Minibinder substitutions against a halobacterial HNH nuclease domain

The binder covers a largely hydrophobic surface on an HNH nuclease domain-containing protein from Halobacteria. Short helices and their neighboring loops present phenylalanine, tryptophan and leucine side chains there, with charged residues around the rim.

Target sequence: MYDDQCLLTEFTGSPFVTLSHVVPRAKDLQVAEHPDNVMVLNWLHHQAFDAGLFTFDGDHGLHVHPEFEPETEFFERTLTQRAGEPVQFPNSATVGEAFLDERNGTLDWW

The starting design is a 70-residue minibinder with three helices: SRASEREVERLRRELLISLAKFYAEGGIDIDEDEDDLDELERRLMEIYRERRPGIEDGVRERLRELIARQ

This is the structural model for those sequences.
């Protein structure tokens, strides 16, 4: 039994908690299924990650798009105020540096 | 380590309110002022299950608008 705890909010048991791919499935199915290519995010952060608003470096430091302007307390507390700080990944779902490097290379602000 | 129960519940509230705001900005009829968070979550999930591709597209587009584009 694995822990469905959202990486950025830590809550569990919500139908809005999802698995998110670092390198998208559409890009490489073999990479997509790798256990180090997935993380658990609530649905809203999942969409924000896919939209390129934030990411992680190889030391799991949080990086937010430099021109991102949060309009909600949710993004202010979970992204803007934490930018530059490391995020604690659970042992069971630690994302690999190689996957982050591949994803981050696609971001025009990286 | 583990965030306090109070902080986790606060973030859940803020998530649901944010989702309702994005739904409403996309033209979906949702009560942004709903005080019962379990009811709000149920309603949001019900709508999502019926209209998933449109919800995902609309929310993602709105999120890109939060990058300094006035």
């Amino acid at each position: 039994m694995y822990d469905d705890q959202c990486l950025l909010t830590e809550f569990t048991g919500s139908p809005f908690v999802t698995l998110s791919h670092v390198v998208p499935r559409a890009k490489d199915l073999q990479v997509a299924e790798h256990p180090d290519n997935v993380m658990v995010l609530n649905w809203l952060h999942h969409q924000a990650f896919d939209a390129g608003l934030f990411t992680f470096d190889g030391d799991h430091g949080l990086h937010v798009h430099p021109e991102f302007e949060p309009e909600t307390e949710f993004f202010e507390r979970t992204l803007t105020q934490r930018a530059g700080e490391p995020v604690q990944f659970p042992n069971s779902a630690t994302v690999g540096e190689a996957f982050l490097d591949e994803r981050n290379g696609t971001l025009d602000w990286w | 380590s583990r965030a306090s129960e109070r902080e986790v519940e606060r973030l859940r509230r803020e998530l649901l309110i944010s989702l309702a705001k994005f739904y409403a900005e996309g033209g979906i009829d949702i009560d942004e002022d709903e005080d019962d968070l379990d009811e709000l979550e149920r309603r949001l999930m019900e709508i999502y299950r019926e209209r998933r591709p449109g919800i995902e597209d609309g929310v993602r587009e709105r999120l890109r608008e939060l990058i300094a584009r006035q």

All structures here are modeled, so every effect on binding is a prediction and none is a measurement. Each trial makes its substitutions in the incumbent, the best design up to that point, and is compared with it. Substitutions always refer to binder residues.

Trial 1. In this model, E41L/R60Y appears to leave the binder much worse at binding the target. In the incumbent, E41 on helix 2 hydrogen-bonds to target S14 and lies against target P15 and F16. R60 on helix 3 hydrogen-bonds to target Q47 and forms a salt bridge with target D50. Leucine has no polar side-chain group and tyrosine has no positive charge, so lost polar pairing is a plausible cause. The variant cannot be placed reliably on the target, and the two effects cannot be separated.

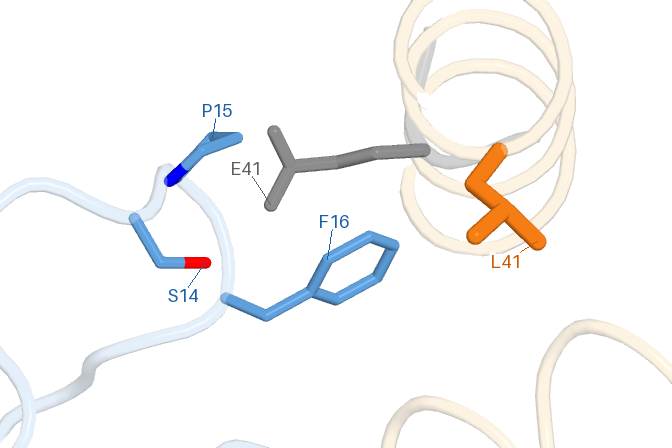
E41L overlaid on the earlier pose beside target S14, P15 and F16, with the old side chain gray, the new one orange and target residues blue. These views use one predicted model apiece and draw its polar contacts as dashes; a bond that most other predictions lack is treated as absent in the text.

Trial 2. After L11E/E41K, the predicted affinity for the target is far lower, and the model finds no dependable binding position. L11 on helix 1 normally rests against target T9 and R77. Glutamate there might pair with the arginine, but it gives up a nonpolar surface, while lysine at 41 cannot accept a hydrogen bond from target S14. Both variants lacking E41 fare badly, though each carries a second change.

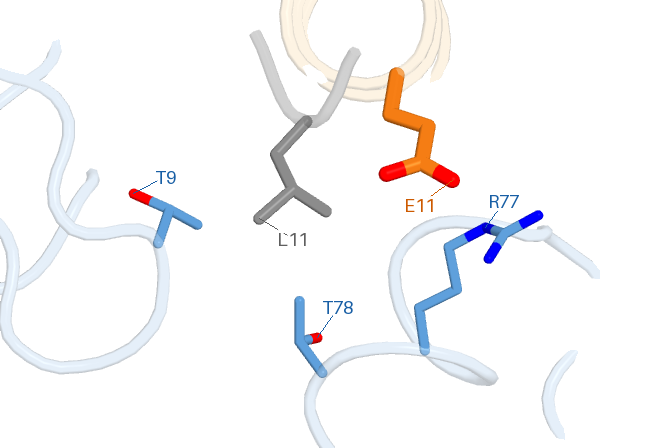
L11E overlaid on the earlier pose, with target T9, R77 and T78.

Trial 3. Adding L11M/L66F to the binder should make binding weaker. M11 keeps the contact with target T9 but loses the one with target R77. Near the end of helix 3, F66 meets target F68, E71 and F75 just as leucine does, and keeps the backbone hydrogen bond to target E69. The larger ring thus finds no new partner. The poorer reach at 11 may explain the decline, but either substitution could be responsible.

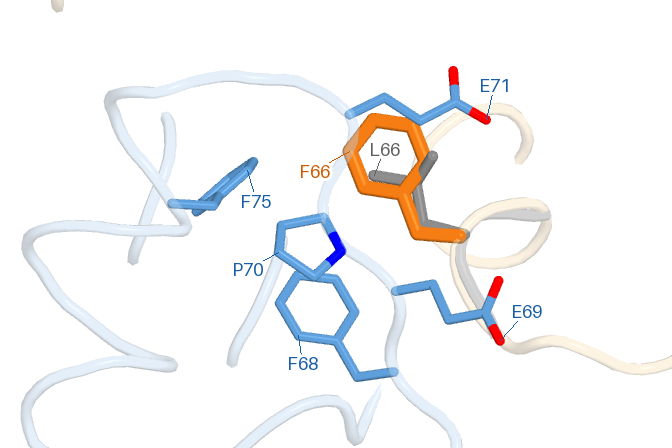
L66F among target F68, E69, P70, E71 and F75.

Trial 4. Put simply, R10E is predicted to make this binder stick to the target about as well as before. R10 on helix 1 lies against target R77, bringing two positive charges together. Glutamate removes that repulsion, but it only grazes the arginine and forms no salt bridge. The charge relief and the lost contact may cancel, and the incumbent keeps R10.

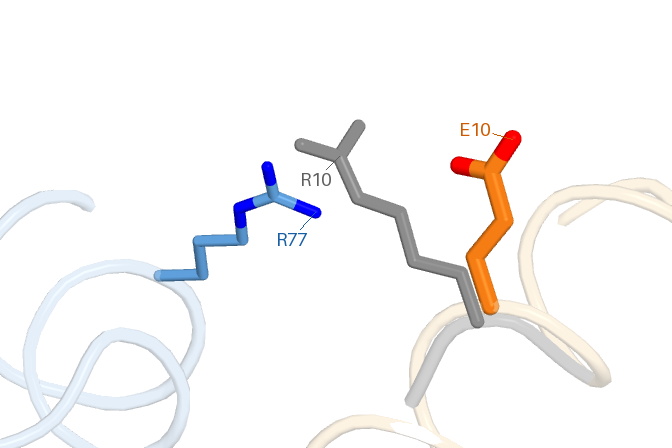
R10E beside target R77.

Trial 5. In this model, Q70H appears to leave the binder no better or worse at binding the target. Q70, the last residue of the chain, has no lasting contact with the target, and histidine only brushes target E67. A loose chain end probably contributes little with either side chain, and the substitution is not kept.

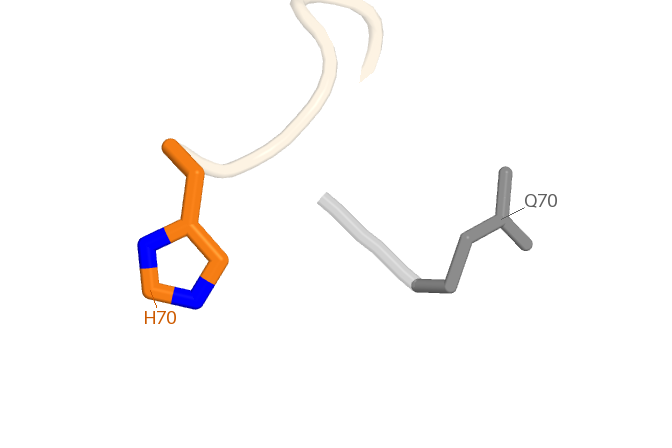
Q70H with the old binder overlaid on the new pose, and no target residue near enough to draw.

Trial 6. After S1D, the computed affinity for the target is lower. S1, at the other end of the chain, makes glancing contact with target E10 and Q88, and aspartate retains only the touch on E10. Putting a negative charge near that glutamate may be unfavorable, although such faint contacts give little to go on.

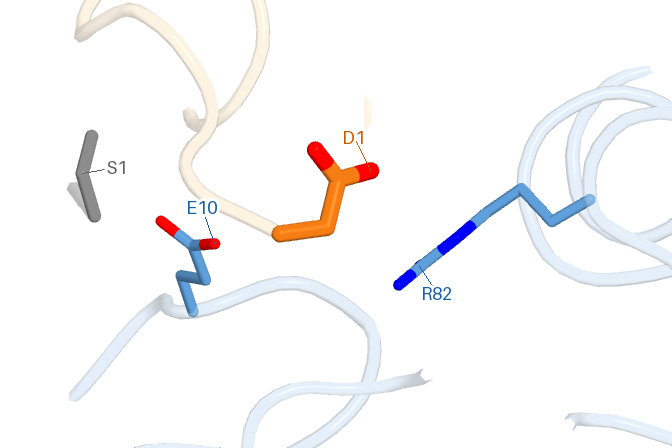
S1D near target E10 and R82, with the old binder overlaid on the new pose.

Trial 7. Adding L19V/Y23D to the binder is expected to make binding weaker. L19 on helix 1 fits against target F16, W43 and L44, and the shorter valine no longer reaches F16. One turn along, Y23 skims target F16, whereas aspartate makes no stable contact. Both substitutions withdraw nonpolar surface from the same hydrophobic patch, which is a likely reason for their joint cost.

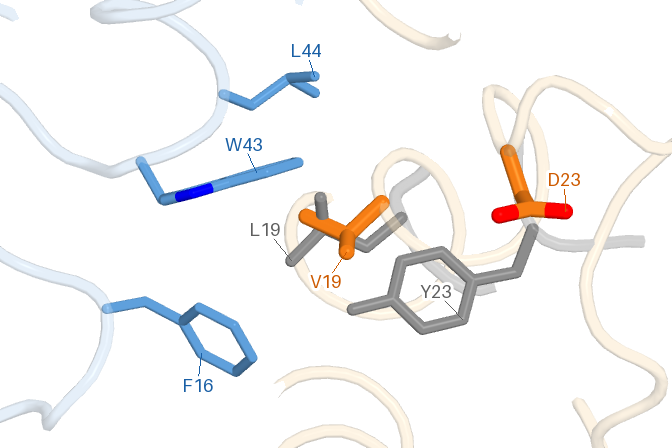
L19V and Y23D with target F16, W43 and L44.

Trial 8. Put simply, E14H is predicted to make this binder stick to the target far less tightly. E14 on helix 1 forms a salt bridge with target R77 and leans on target F74, while sitting close to the like charge of target E73. With histidine, no trustworthy arrangement of the complex emerges. Histidine is mostly uncharged at neutral pH, so losing the salt bridge probably outweighs any relief from E73.

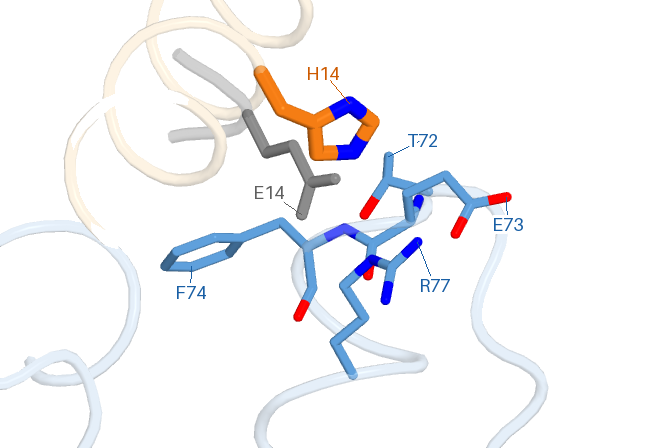
E14H overlaid on the earlier pose, with target T72, E73, F74 and R77.

Trial 9. In this model, L19P appears to leave the binder much worse at binding the target, and where the variant would sit is uncertain. Proline removes the leucine that spans target F16, W43 and L44. It also lacks the backbone NH needed for helical hydrogen bonding, so it may distort helix 1 as well as underfill the patch.

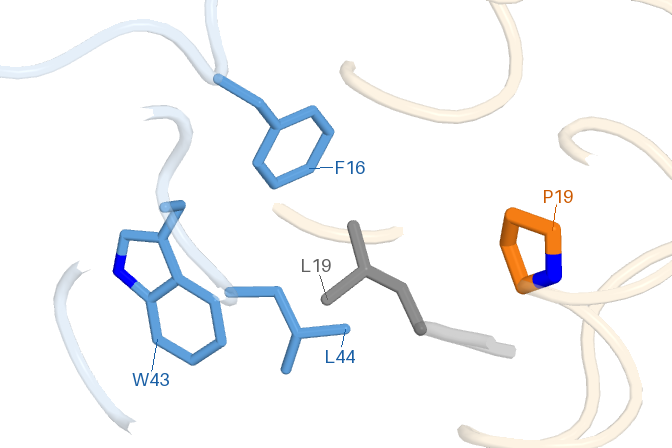
L19P overlaid on the earlier pose, with target F16, W43 and L44.

Trial 10. After A3R, the predicted affinity for the target is higher. A3, in the N-terminal loop, makes only a backbone hydrogen bond to target E10. Arginine keeps that bond, lays its side chain along E10 and adds a hydrogen bond to the backbone of target L8. This extra anchoring seems to outweigh the nearby positive charge of target R82. The A3R variant becomes the incumbent.

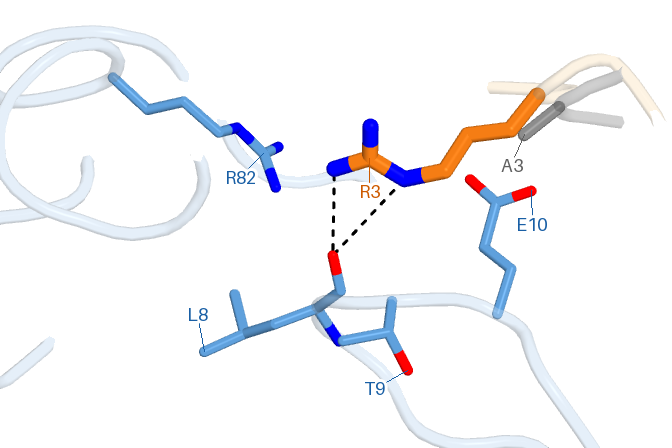
A3R with target L8, T9, E10 and R82.

Trial 11. Adding R12H/L19A to the binder should make binding weaker. On helix 1, H12 touches target F11 much as R12 does. A19, however, loses target F16 and W43 and hardly reaches target L44. Binder Y23 gains a contact with target W43, without making up the difference. Position 19 is the likelier cause, in line with the valine and proline variants, but this pair does not isolate it.

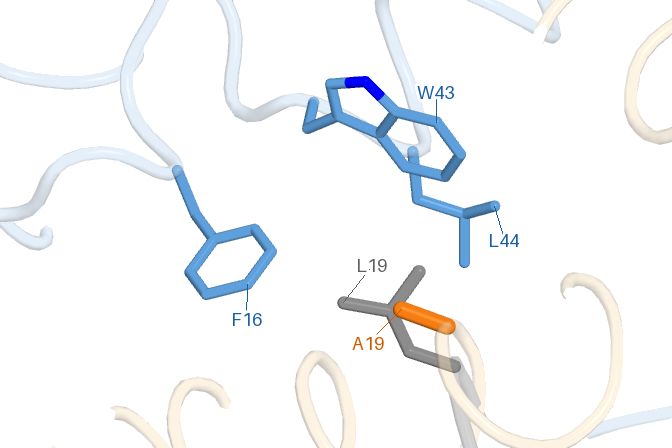
L19A facing target F16, W43 and L44.

Trial 12. Put simply, Y23F should make this binder stick to the target about as tightly as before. Without the hydroxyl, the ring goes from a marginal touch on target F16 to proper contact with target F16 and W43. Meanwhile binder L16 loses its contact with that phenylalanine, and binder I55 loses its contact with the tryptophan. Coverage of the patch seems to be redistributed with no net gain, and Y23 stays.

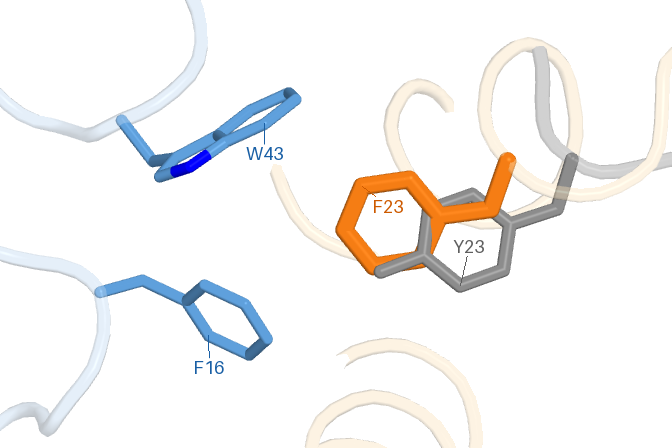
Y23F next to target F16 and W43.

Trial 13. In this model, M45A appears to leave the binder about equally good at binding the target. At this helix 2 position, alanine still meets target P15 and F16, although binder L16 slips away from target F16. The position apparently sits close enough for a methyl group to serve. The incumbent retains methionine.

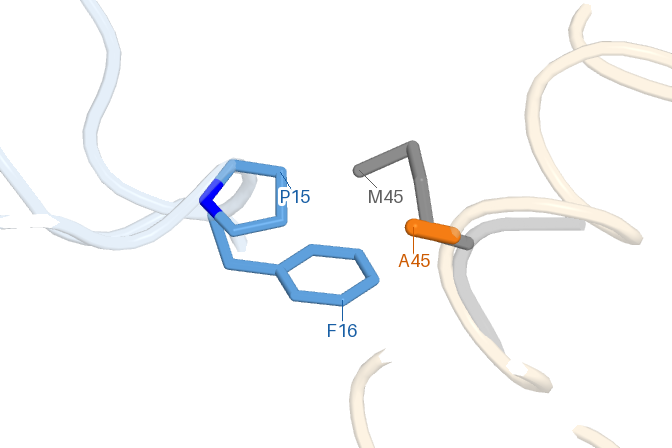
M45A against target P15 and F16.

Trial 14. After D57R, the modeled affinity for the target is higher. Neither side chain at this helix 3 position stays in contact with the target, so direct contacts do not explain the gain. Elsewhere, binder L11 comes against target F11, and binder K21 and F22 against target T72. Binder V8 loses touch with target E10, and binder Y48 loses its hydrogen bond to target W43. The charge reversal may act indirectly, through the binder's fold or overall charge. D57R joins A3R in the incumbent.

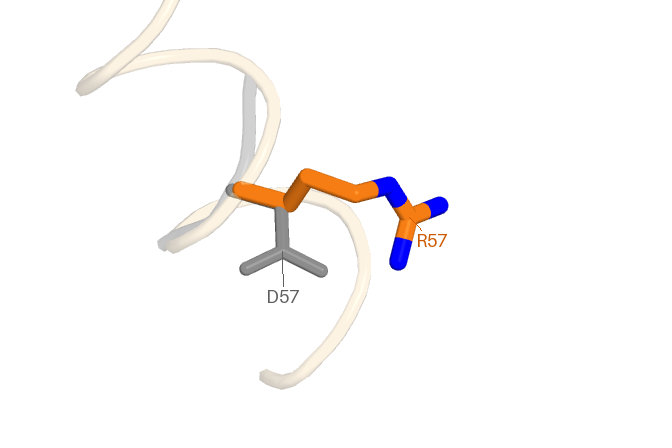
D57R, with no target residue close enough to be drawn.

Trial 15. Adding L15F/K21H to the binder is predicted to make binding tighter. L15 on helix 1 sits among target F11, N42, L44 and F74, and phenylalanine keeps those neighbors while also reaching target F16. K21 rests on target E71 and T72, whereas H21 hydrogen-bonds to E71 and stays against T72. Binder S18 also gains contact with target F74. Fuller filling of an aromatic pocket and a new bond at the rim could each help, and their shares are unknown. Both substitutions enter the incumbent.

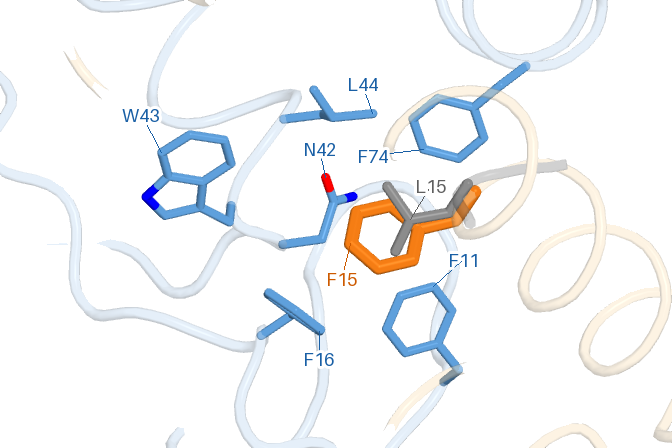
L15F among target F11, F16, N42, W43, L44 and F74.

Trial 16. Put simply, R10Y/F15I is expected to make this binder stick to the target much less tightly. Y10 only skims target R77. I15 still touches target F11, N42 and F74 but loses target F16 and L44, and binder R3 loses its hydrogen bonds to target L8 and E10. Since R10E also loosens the R77 contact at no evident cost, suspicion falls on isoleucine, whose branch near the backbone may fit the pocket poorly. A cost from the tyrosine cannot be excluded.

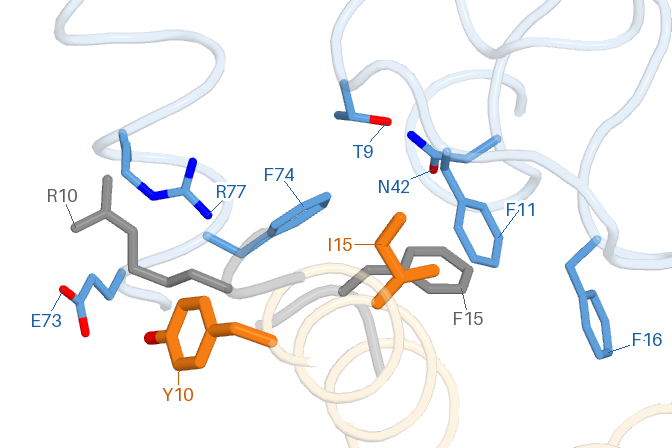
F15I and R10Y with target T9, F11, F16, N42, E73, F74 and R77.

Trial 17. In this model, L44E appears to leave the binder far worse at binding the target. Binder L44 on helix 2 lies against target F16, and glutamate remains in contact with the same ring. The problem is therefore probably chemical: a carboxylate is costly to shield from water beside a nonpolar surface, and it may also unsettle the binder's own core.

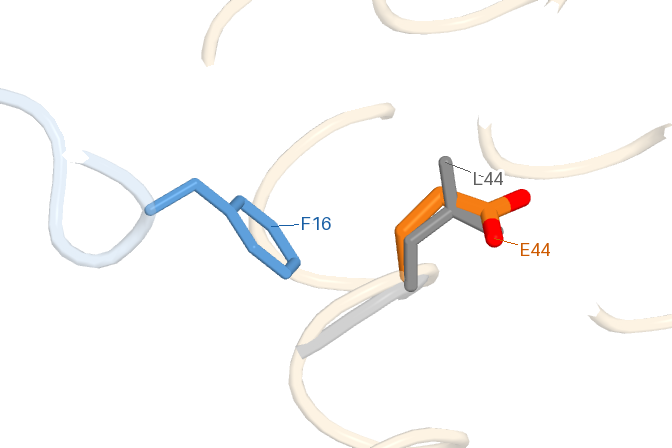
Binder L44E against target F16.

Trial 18. After Y48L, the predicted affinity for the target is much lower, and the model no longer settles on a bound position. Y48 on helix 2 rests against target W43. Its hydrogen bond to that residue is already absent in the incumbent, so the loss more likely reflects the size and flat face of the ring, which leucine cannot reproduce.

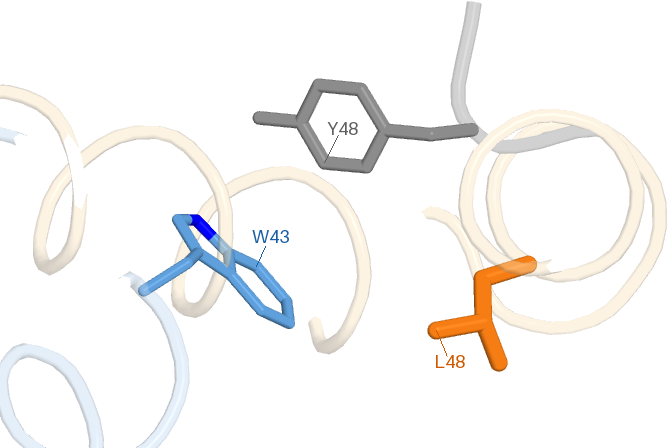
Y48L overlaid on the earlier pose beside target W43.

The best design overall carries A3R/L15F/K21H/D57R. It is predicted to bind far better than the starting design, and its interface is modeled with confidence.

Final sequence: SRRSEREVERLRREFLISLAHFYAEGGIDIDEDEDDLDELERRLMEIYRERRPGIERGVRERLRELIARQ

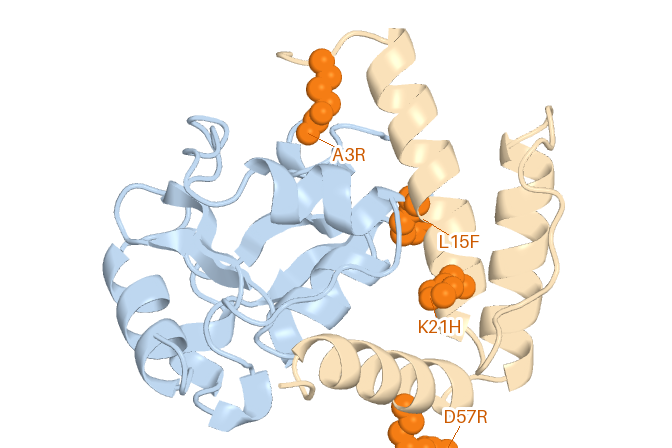
The whole final complex, with the target pale blue, the binder pale orange and the side chains that differ from the start as orange spheres.

For this target, the predictions favor close nonpolar coverage of the patch formed by its F11, F16, W43, L44 and F74. On the binder, that means phenylalanine at 15, leucine at 19 and 44, and an aromatic ring at 48, though the evidence for 15 comes from paired substitutions. Binder F22, L63, L66 and I67 extend the modeled interface toward target F68 and F75, but none is tested alone.

Around the rim, the predictions favor polar side chains with a definite partner. These are arginine at binder position 3 for the target's L8 backbone and E10, and glutamate at 14 for target R77. With less certainty, they include histidine at 21 for target E71, glutamate at 41 for target S14 and arginine at 60 for target Q47. Arginine at 57 is favored despite having no direct partner. Binder positions 10, 23, 45 and 70 each tolerate at least one alternative.

The predictions argue against shortening binder L19 or replacing it with proline, putting a negative charge at 44 or 1, removing the ring at 48, and giving up the salt bridge between binder E14 and target R77.